# Fitting an antibody to a basic patch on YaaA

The surface covered on the S4 domain-containing protein YaaA combines a helix bearing lysine and hydrophobic side chains with a loop rich in positive charge. The binder is an antibody Fv. All structures are computed, and every verdict on binding comes from a prediction about the interface rather than a measurement.

Target sequence: MVQKIKIDTEYITLGQFLKLAELIDSGGMAKWFLSEYEIKVNGQQDQRRGRKLRAGDKISIQNAGSFEIV

Starting Fv: VH: QVQLVQSGAEVKKPGASVKVSCKASGYTFTYYLFHWVRQAPGQGLEWVGWISSYFGTAFYAQKFRGRVTMTRDTSISTAYMELSRLRSDDTAVYYCAREEELNILYGAKYWGRGTLVTVSS VL: QAVLTQPPSVSGAPGQRVTISCTGSSSNSGADSYVHWYQQLPGTAPKLLIYGDNKRPSGVPDRFSGSKSGTSASLAITGLQAEDEADYYCQSESDERLSEVFGGGTQLTVL

In silico complex, binder last:
Amino acid sequence: MVQKIKIDTEYITLGQFLKLAELIDSGGMAKWFLSEYEIKVNGQQDQRRGRKLRAGDKISIQNAGSFEIV
Amino acid sequence: QVQLVQSGAEVKKPGASVKVSCKASGYTFTYYLFHWVRQAPGQGLEWVGWISSYFGTAFYAQKFRGRVTMTRDTSISTAYMELSRLRSDDTAVYYCAREEELNILYGAKYWGRGTLVTVSS
Amino acid sequence: QAVLTQPPSVSGAPGQRVTISCTGSSSNSGADSYVHWYQQLPGTAPKLLIYGDNKRPSGVPDRFSGSKSGTSASLAITGLQAEDEADYYCQSESDERLSEVFGGGTQLTVL
């Protein structure tokens, strides 16, 4: 099952996504989370907190599930 | 007001180690990521690494792996960077810097004044 | 290894417009990542000037602007003033995971 994450802007960052998806509680946890969990964006590994995500992008996170930006 | 107060200048011989401190005040220390950045005389900025003050997890630039250790002591709101096996080309000003919150797309907004480390025989 | 390339120097007369480029590979400075800019006055710590490609922190005049197209970012300074004489650095995430990288820096001289 793919959790859909709605955005009202052209894009959000991967770090902002982690907070919106409730995977981290604060901004200071983003780099730590990215150091501990493998992330793929559209099938390619991407651990950059500043990676821009737009509607249609698909995110899979090791042991935390699959997401789609809508 | 946010302040980052760094330890004083140091003179070291090749082969020694140095440990630079960065004491934070004016905010909750554990909420933010810290960076260490150095600048050799007449040279540009060089990123050394970051540390999560909450978890203590650190990540280092490849050039420094095996020689640098970043730690923190949350009881005194202080981050540390230790560089070992010093050589003359490690002579630089070492800055600590703090990021802003995730939801505001800031880079490193707050900087210490820097700590000059001089390595000479 | 990711590299951000800046011209080593640029110059301009008071009142003119100058631009400073920051070019990287498509993997570390492409359209899907952010670039930040720092100003460093002589003898001081760097100051955040532009973040997230094109946003200004409070207290930075609007004559400083940032833009990004493809793998290239640009800092523009209009109405050039003597106090703008400084070194300028771009910074982005490296495609080496979890790493950060600074550009080599650009020395701006005001003639």

H: and L: mark heavy- and light-chain residues, numbered sequentially along each chain. Target residues have no prefix. Each variant is made from, and compared with, the best design so far.

## 1. L:S27W + L:D32W

In CDR-L1, the L:S27 backbone hydrogen-bonds to R48, while L:D32 salt-bridges R51 and bonds backbone to backbone with K52. What do two tryptophans do?

Predicted binding is essentially unchanged, and the starting design stays. The R48 and R51 contacts disappear, suggesting they are dispensable, while the K52 bond survives.

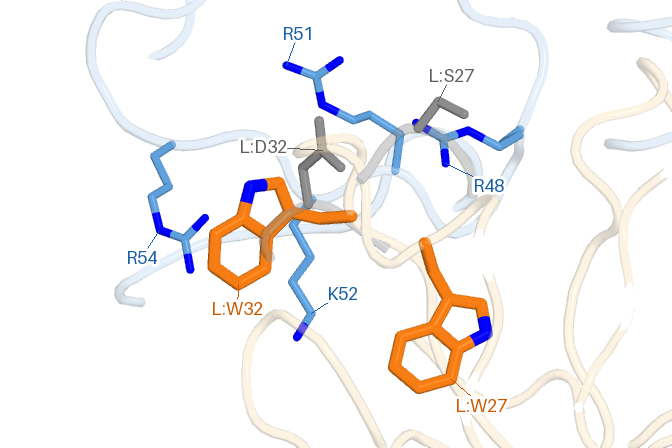
L:S27W + L:D32W near R48, R51 and K52, with old side chains gray, new ones orange and target residues blue. Dashes in these pictures mark polar contacts in a single prediction; the text counts only contacts that most of the models share.

## 2. H:F55Y + H:E99N + L:D32E

H:F55 (CDR-H2) rests against M29 and W32, H:E99 (CDR-H3) salt-bridges R49, and L:D32 pairs with R51. Can all three change?

Predicted binding is greatly reduced, with no reliable complex. Losing the charge facing R49 is a plausible cause, though no mutation is isolated.

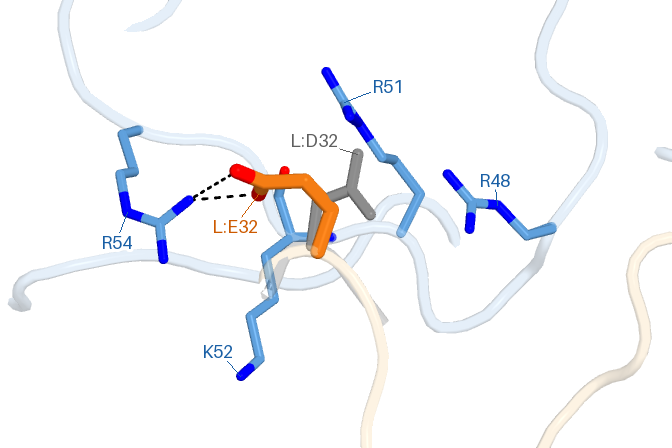
L:D32E beside R51, K52 and R54.

## 3. H:N103F + L:D32E + L:S33N

H:N103 (CDR-H3) grazes Q16, L:D32 pairs with R51, and L:S33 skims the basic loop. How does this combination fare?

It is predicted to be tolerated but is not kept. H:F103 lies against Q16, K19 and L20, the longer L:E32 salt-bridges R54, and L:N33 remains peripheral. Extra contacts need not bring an advantage.

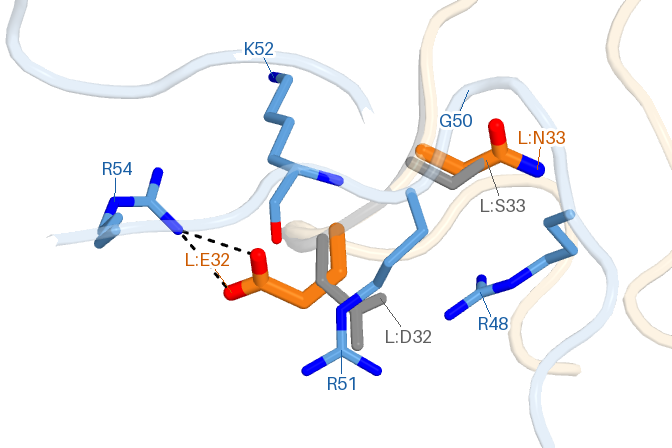
L:D32E + L:S33N near R51, K52 and R54.

## 4. L:D32A + L:L98K

L:D32 pairs with R51, and L:L98 (CDR-L3) covers L34 and S35. What follows from alanine and lysine?

The variant is a poorer predicted binder. Alanine still touches R51 but cannot salt-bridge it, and lysine scarcely reaches the helix. Since variant 1 tolerates losing that bridge, the lost leucine packing is the likelier cause.

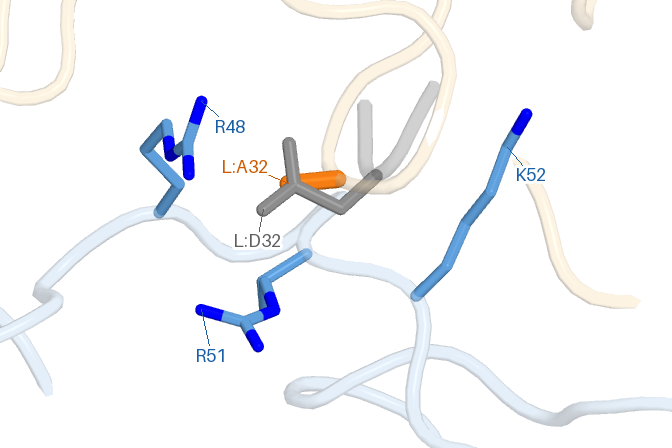
L:D32A with R48, R51 and K52.

## 5. H:A108S

H:A108 in CDR-H3 has no lasting target contact. Does adding a hydroxyl matter?

Predicted binding is about unchanged, so alanine stays. Serine does not engage the target either.

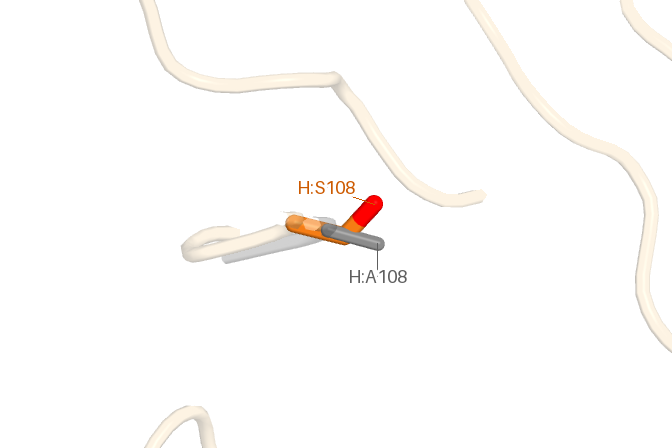
H:A108S, with no target residue close enough to draw.

## 6. L:Y34S + L:E93W

L:Y34 (CDR-L1) hydrogen-bonds to Y11 and touches T13, G50 and K52. L:E93 (CDR-L3) salt-bridges K31 and hydrogen-bonds to the R49 and G50 backbone. What if one shrinks and the other grows?

The pair is predicted to be severely damaging. No credible docking emerges, perhaps because serine removes ring packing while tryptophan cannot reproduce the carboxylate's bonds.

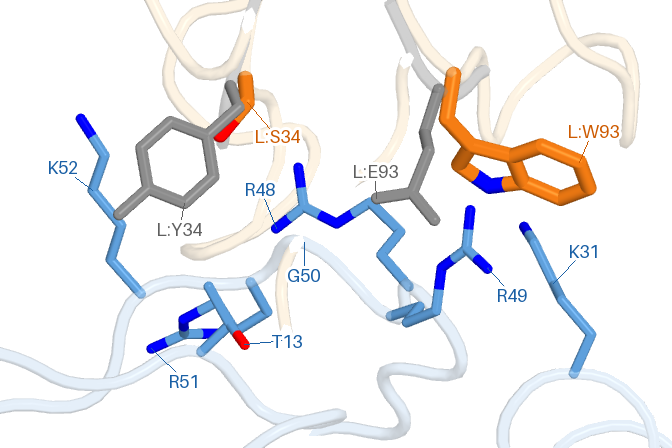
L:Y34S + L:E93W overlaid on the earlier pose, near T13, K31, R49 and G50.

## 7. H:T57L + L:E93Y

H:T57 (CDR-H2) touches W32, and L:E93 links K31 to the basic loop. Do larger, uncharged residues suit them?

This is a far poorer predicted binder, without a dependable pose. Replacing L:E93 is the feature shared with variant 6, which suggests a ring fits that polar site badly.

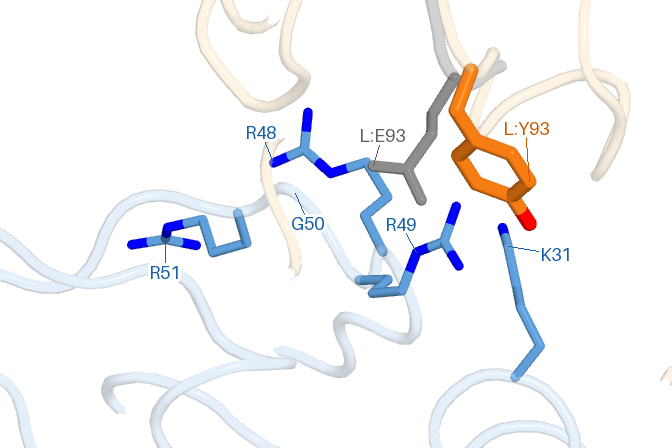
L:E93Y overlaid on the earlier pose, near K31, R49 and G50.

## 8. L:E93N + L:S94W

L:E93 holds the loop backbone, while neighboring L:S94 makes no stable contact. How do asparagine and tryptophan compare?

Predicted binding is sharply reduced, and the pose is uncertain. Asparagine may be too short, and lack the charge, to replace glutamate, although the tryptophan could also distort CDR-L3.

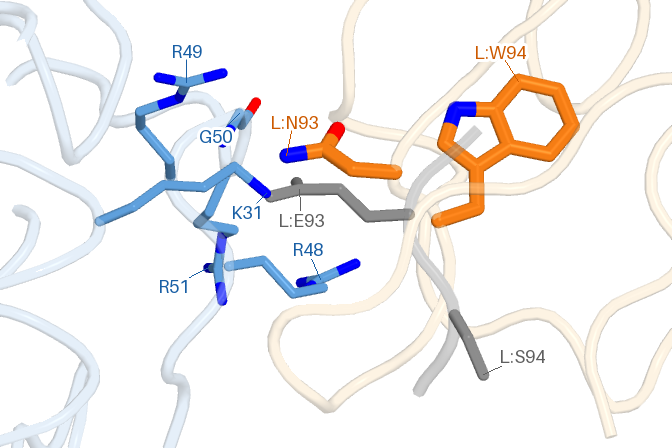
L:E93N + L:S94W near K31, R49 and G50.

## 9. H:I104F

H:I104 in CDR-H3 makes no persistent contact. What does an aromatic ring change?

Predicted binding is greatly improved, and this becomes the best design so far. Phenylalanine settles against G15, Q16, K19 and G27, probably because the glycines leave room for a flat ring. H:E101 and H:Y106 gain hydrogen bonds to the G27 backbone, while H:T57 loosens from W32.

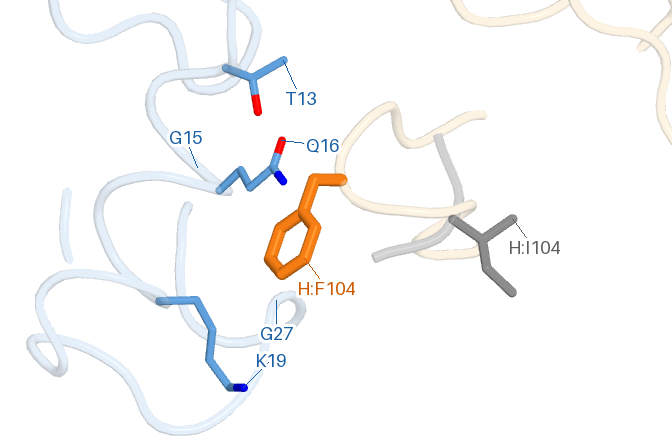
H:I104F among G15, Q16, K19 and G27, with the old binder overlaid on the new pose.

## 10. L:N28S + L:Y34P

The backbone of L:N28 (CDR-L1) bonds to R48, and L:Y34 now covers T13 and G50. What do serine and proline do?

They are predicted to be damaging. L:S28 loses R48, and L:P34 retains only G50. Proline may both shrink the contact and strain the loop.

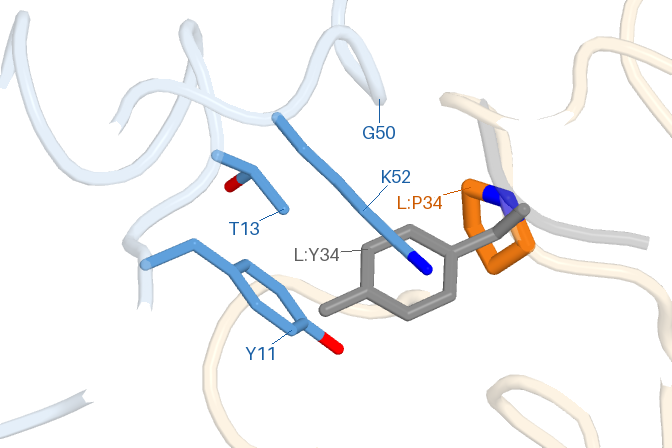
L:Y34P with Y11, T13, G50 and K52.

## 11. H:F55L + L:E93R

H:F55 meets M29 and W32, and L:E93 still engages K31 and the loop backbone. How do leucine and arginine perform?

The result is a much poorer predicted binder that cannot be placed reliably. Repulsion between arginine and K31, R48 and R49 is a likely reason, though losing the H:F55 ring may contribute.

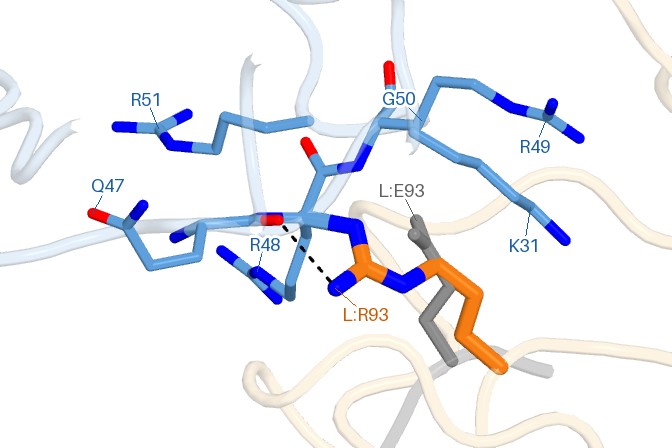
L:E93R near K31, R48 and R49.

## 12. L:Y34T + L:R97Q + L:E100Q

L:Y34 covers T13 and G50; in CDR-L3, L:R97 touches Q47 and L:E100 salt-bridges K31. Can neutral polar residues substitute?

Predicted binding is strongly reduced. L:T34 finds the G50 backbone and K52, but L:Q97 disengages and L:Q100 only brushes K31. L:D32 gains a bridge to R48 yet approaches the like-charged D46. The lost K31 bridge is one possible cause among several.

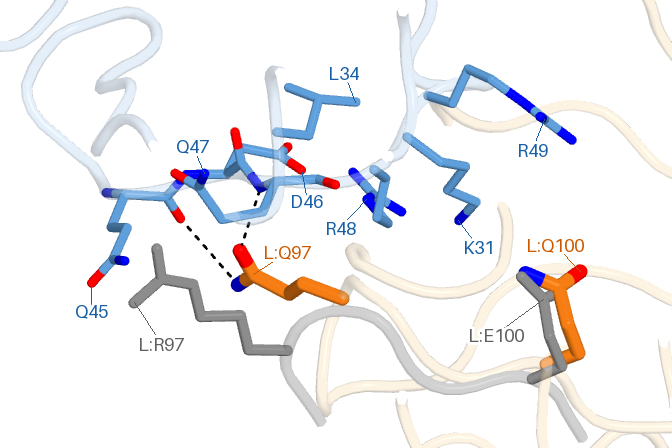
L:R97Q + L:E100Q near K31, L34 and Q47.

## 13. H:T57M + L:L98D

H:T57 now only grazes W32 and S35, while L:L98 sits against L34 and S35. What happens with methionine and aspartate?

Predicted binding is reduced, although methionine nestles against W32 and S35 and aspartate salt-bridges K31. Together with variant 4, this suggests that charge is a poor exchange for the packing of L:L98.

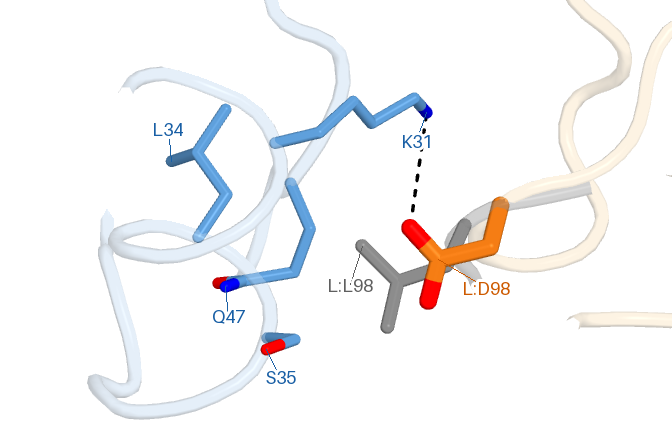
L:L98D with K31, L34 and S35.

## 14. H:W50S + L:N28S

H:W50 (CDR-H2) leans on K31, and the L:N28 backbone bonds to R48. What comes of two serines?

The pair is predicted to be advantageous and is carried forward. Neither serine holds the target, but H:F59 now meets K31 and S35, and L:S33 bonds to the G50 backbone. L:E93 loses its K31 bridge. Removing tryptophan may let the helix settle differently, though neither mutation is tested alone.

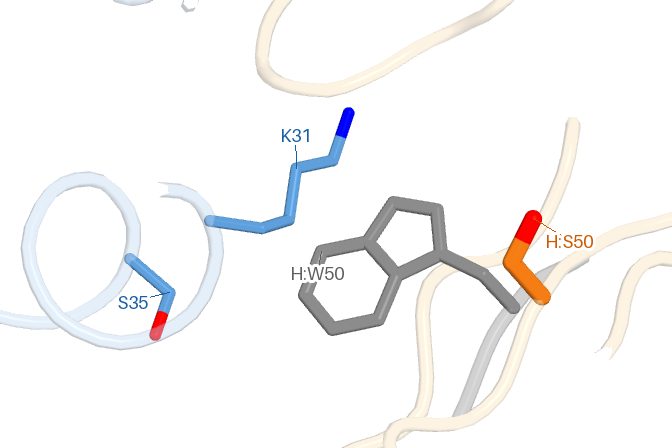
H:W50S beside K31 and S35.

## 15. L:D32P

L:D32 touches R51 and shares a backbone hydrogen bond with K52. Does proline fit?

It gives a poorer predicted binder. Proline keeps that bond and rests on K52, while L:A31 takes over R51. These contacts do not explain the drop; restricted loop geometry might.

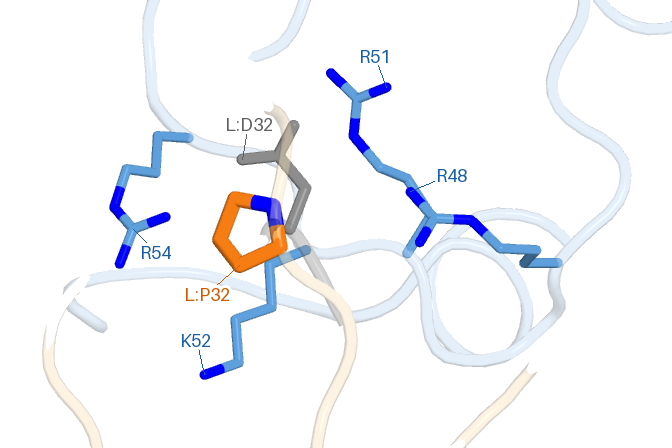
L:D32P near R51 and K52.

## 16. L:S33T + L:Y34F

L:S33 bonds to the G50 backbone, and L:Y34 lies against G50. What is the effect of adding a methyl to one and removing a hydroxyl from the other?

The mutations are predicted to be tolerated, leaving the best design so far in place. Threonine preserves the bond, and phenylalanine covers T13, G50 and K52, so the tyrosine hydroxyl appears dispensable here.

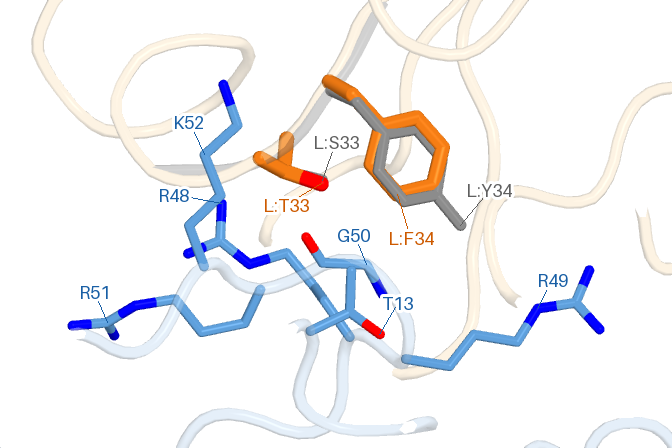
L:S33T + L:Y34F with T13, G50 and K52.

## 17. L:S29M + L:G30V + L:S33T

In CDR-L1, L:S29 skims R48, L:G30 has no lasting contact, and L:S33 bonds to G50. How does a bulkier loop fare?

Predicted binding is improved, and all three mutations are kept. Their own contacts hardly change, but the L:S28 backbone gains a bond to R48, while L:E93 loses packing against R49. A better loop shape is a possible explanation, with no single mutation earning the credit.

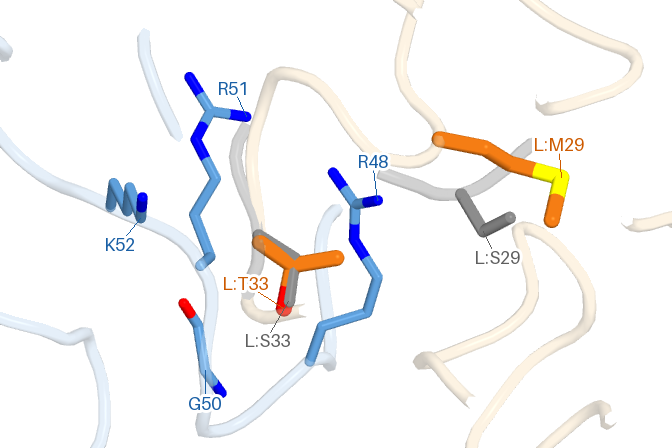
L:S29M + L:S33T near R48 and G50.

## What this target wants

The best design overall is variant 17, a far better predicted binder than the start. It carries H:W50S + H:I104F + L:N28S + L:S29M + L:G30V + L:S33T.

Final Fv: VH: QVQLVQSGAEVKKPGASVKVSCKASGYTFTYYLFHWVRQAPGQGLEWVGSISSYFGTAFYAQKFRGRVTMTRDTSISTAYMELSRLRSDDTAVYYCAREEELNFLYGAKYWGRGTLVTVSS VL: QAVLTQPPSVSGAPGQRVTISCTGSSSSMVADTYVHWYQQLPGTAPKLLIYGDNKRPSGVPDRFSGSKSGTSASLAITGLQAEDEADYYCQSESDERLSEVFGGGTQLTVL

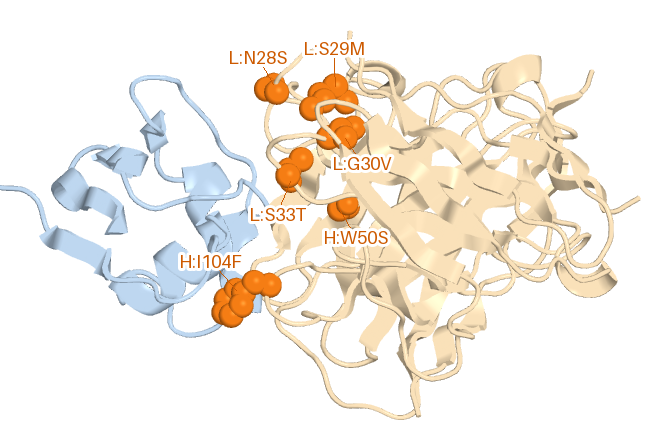
The final complex, with target pale blue, binder pale orange and side chains that differ from the start as orange spheres.

The predictions most clearly favor an aromatic ring, H:F104, against G15, Q16, K19 and G27. Combined mutations also point to acidic side chains facing the basic patch: L:E93 at the R49 and G50 backbone, H:E99 at R49, and L:E100 at K31.

Along the helix, the favored design places hydrophobic H:F55 on M29 and W32, H:F59 on K31 and S35, and L:L98 on L34 and S35, with small H:S50 replacing tryptophan. At G50, the models suggest a hydroxyl from L:T33 and a ring from L:Y34 or L:F34.

The predictions argue against proline in place of L:D32. Less directly, they disfavor replacing L:E93, neutralizing H:E99 or L:E100, putting a charge at L:L98, or removing the L:Y34 ring.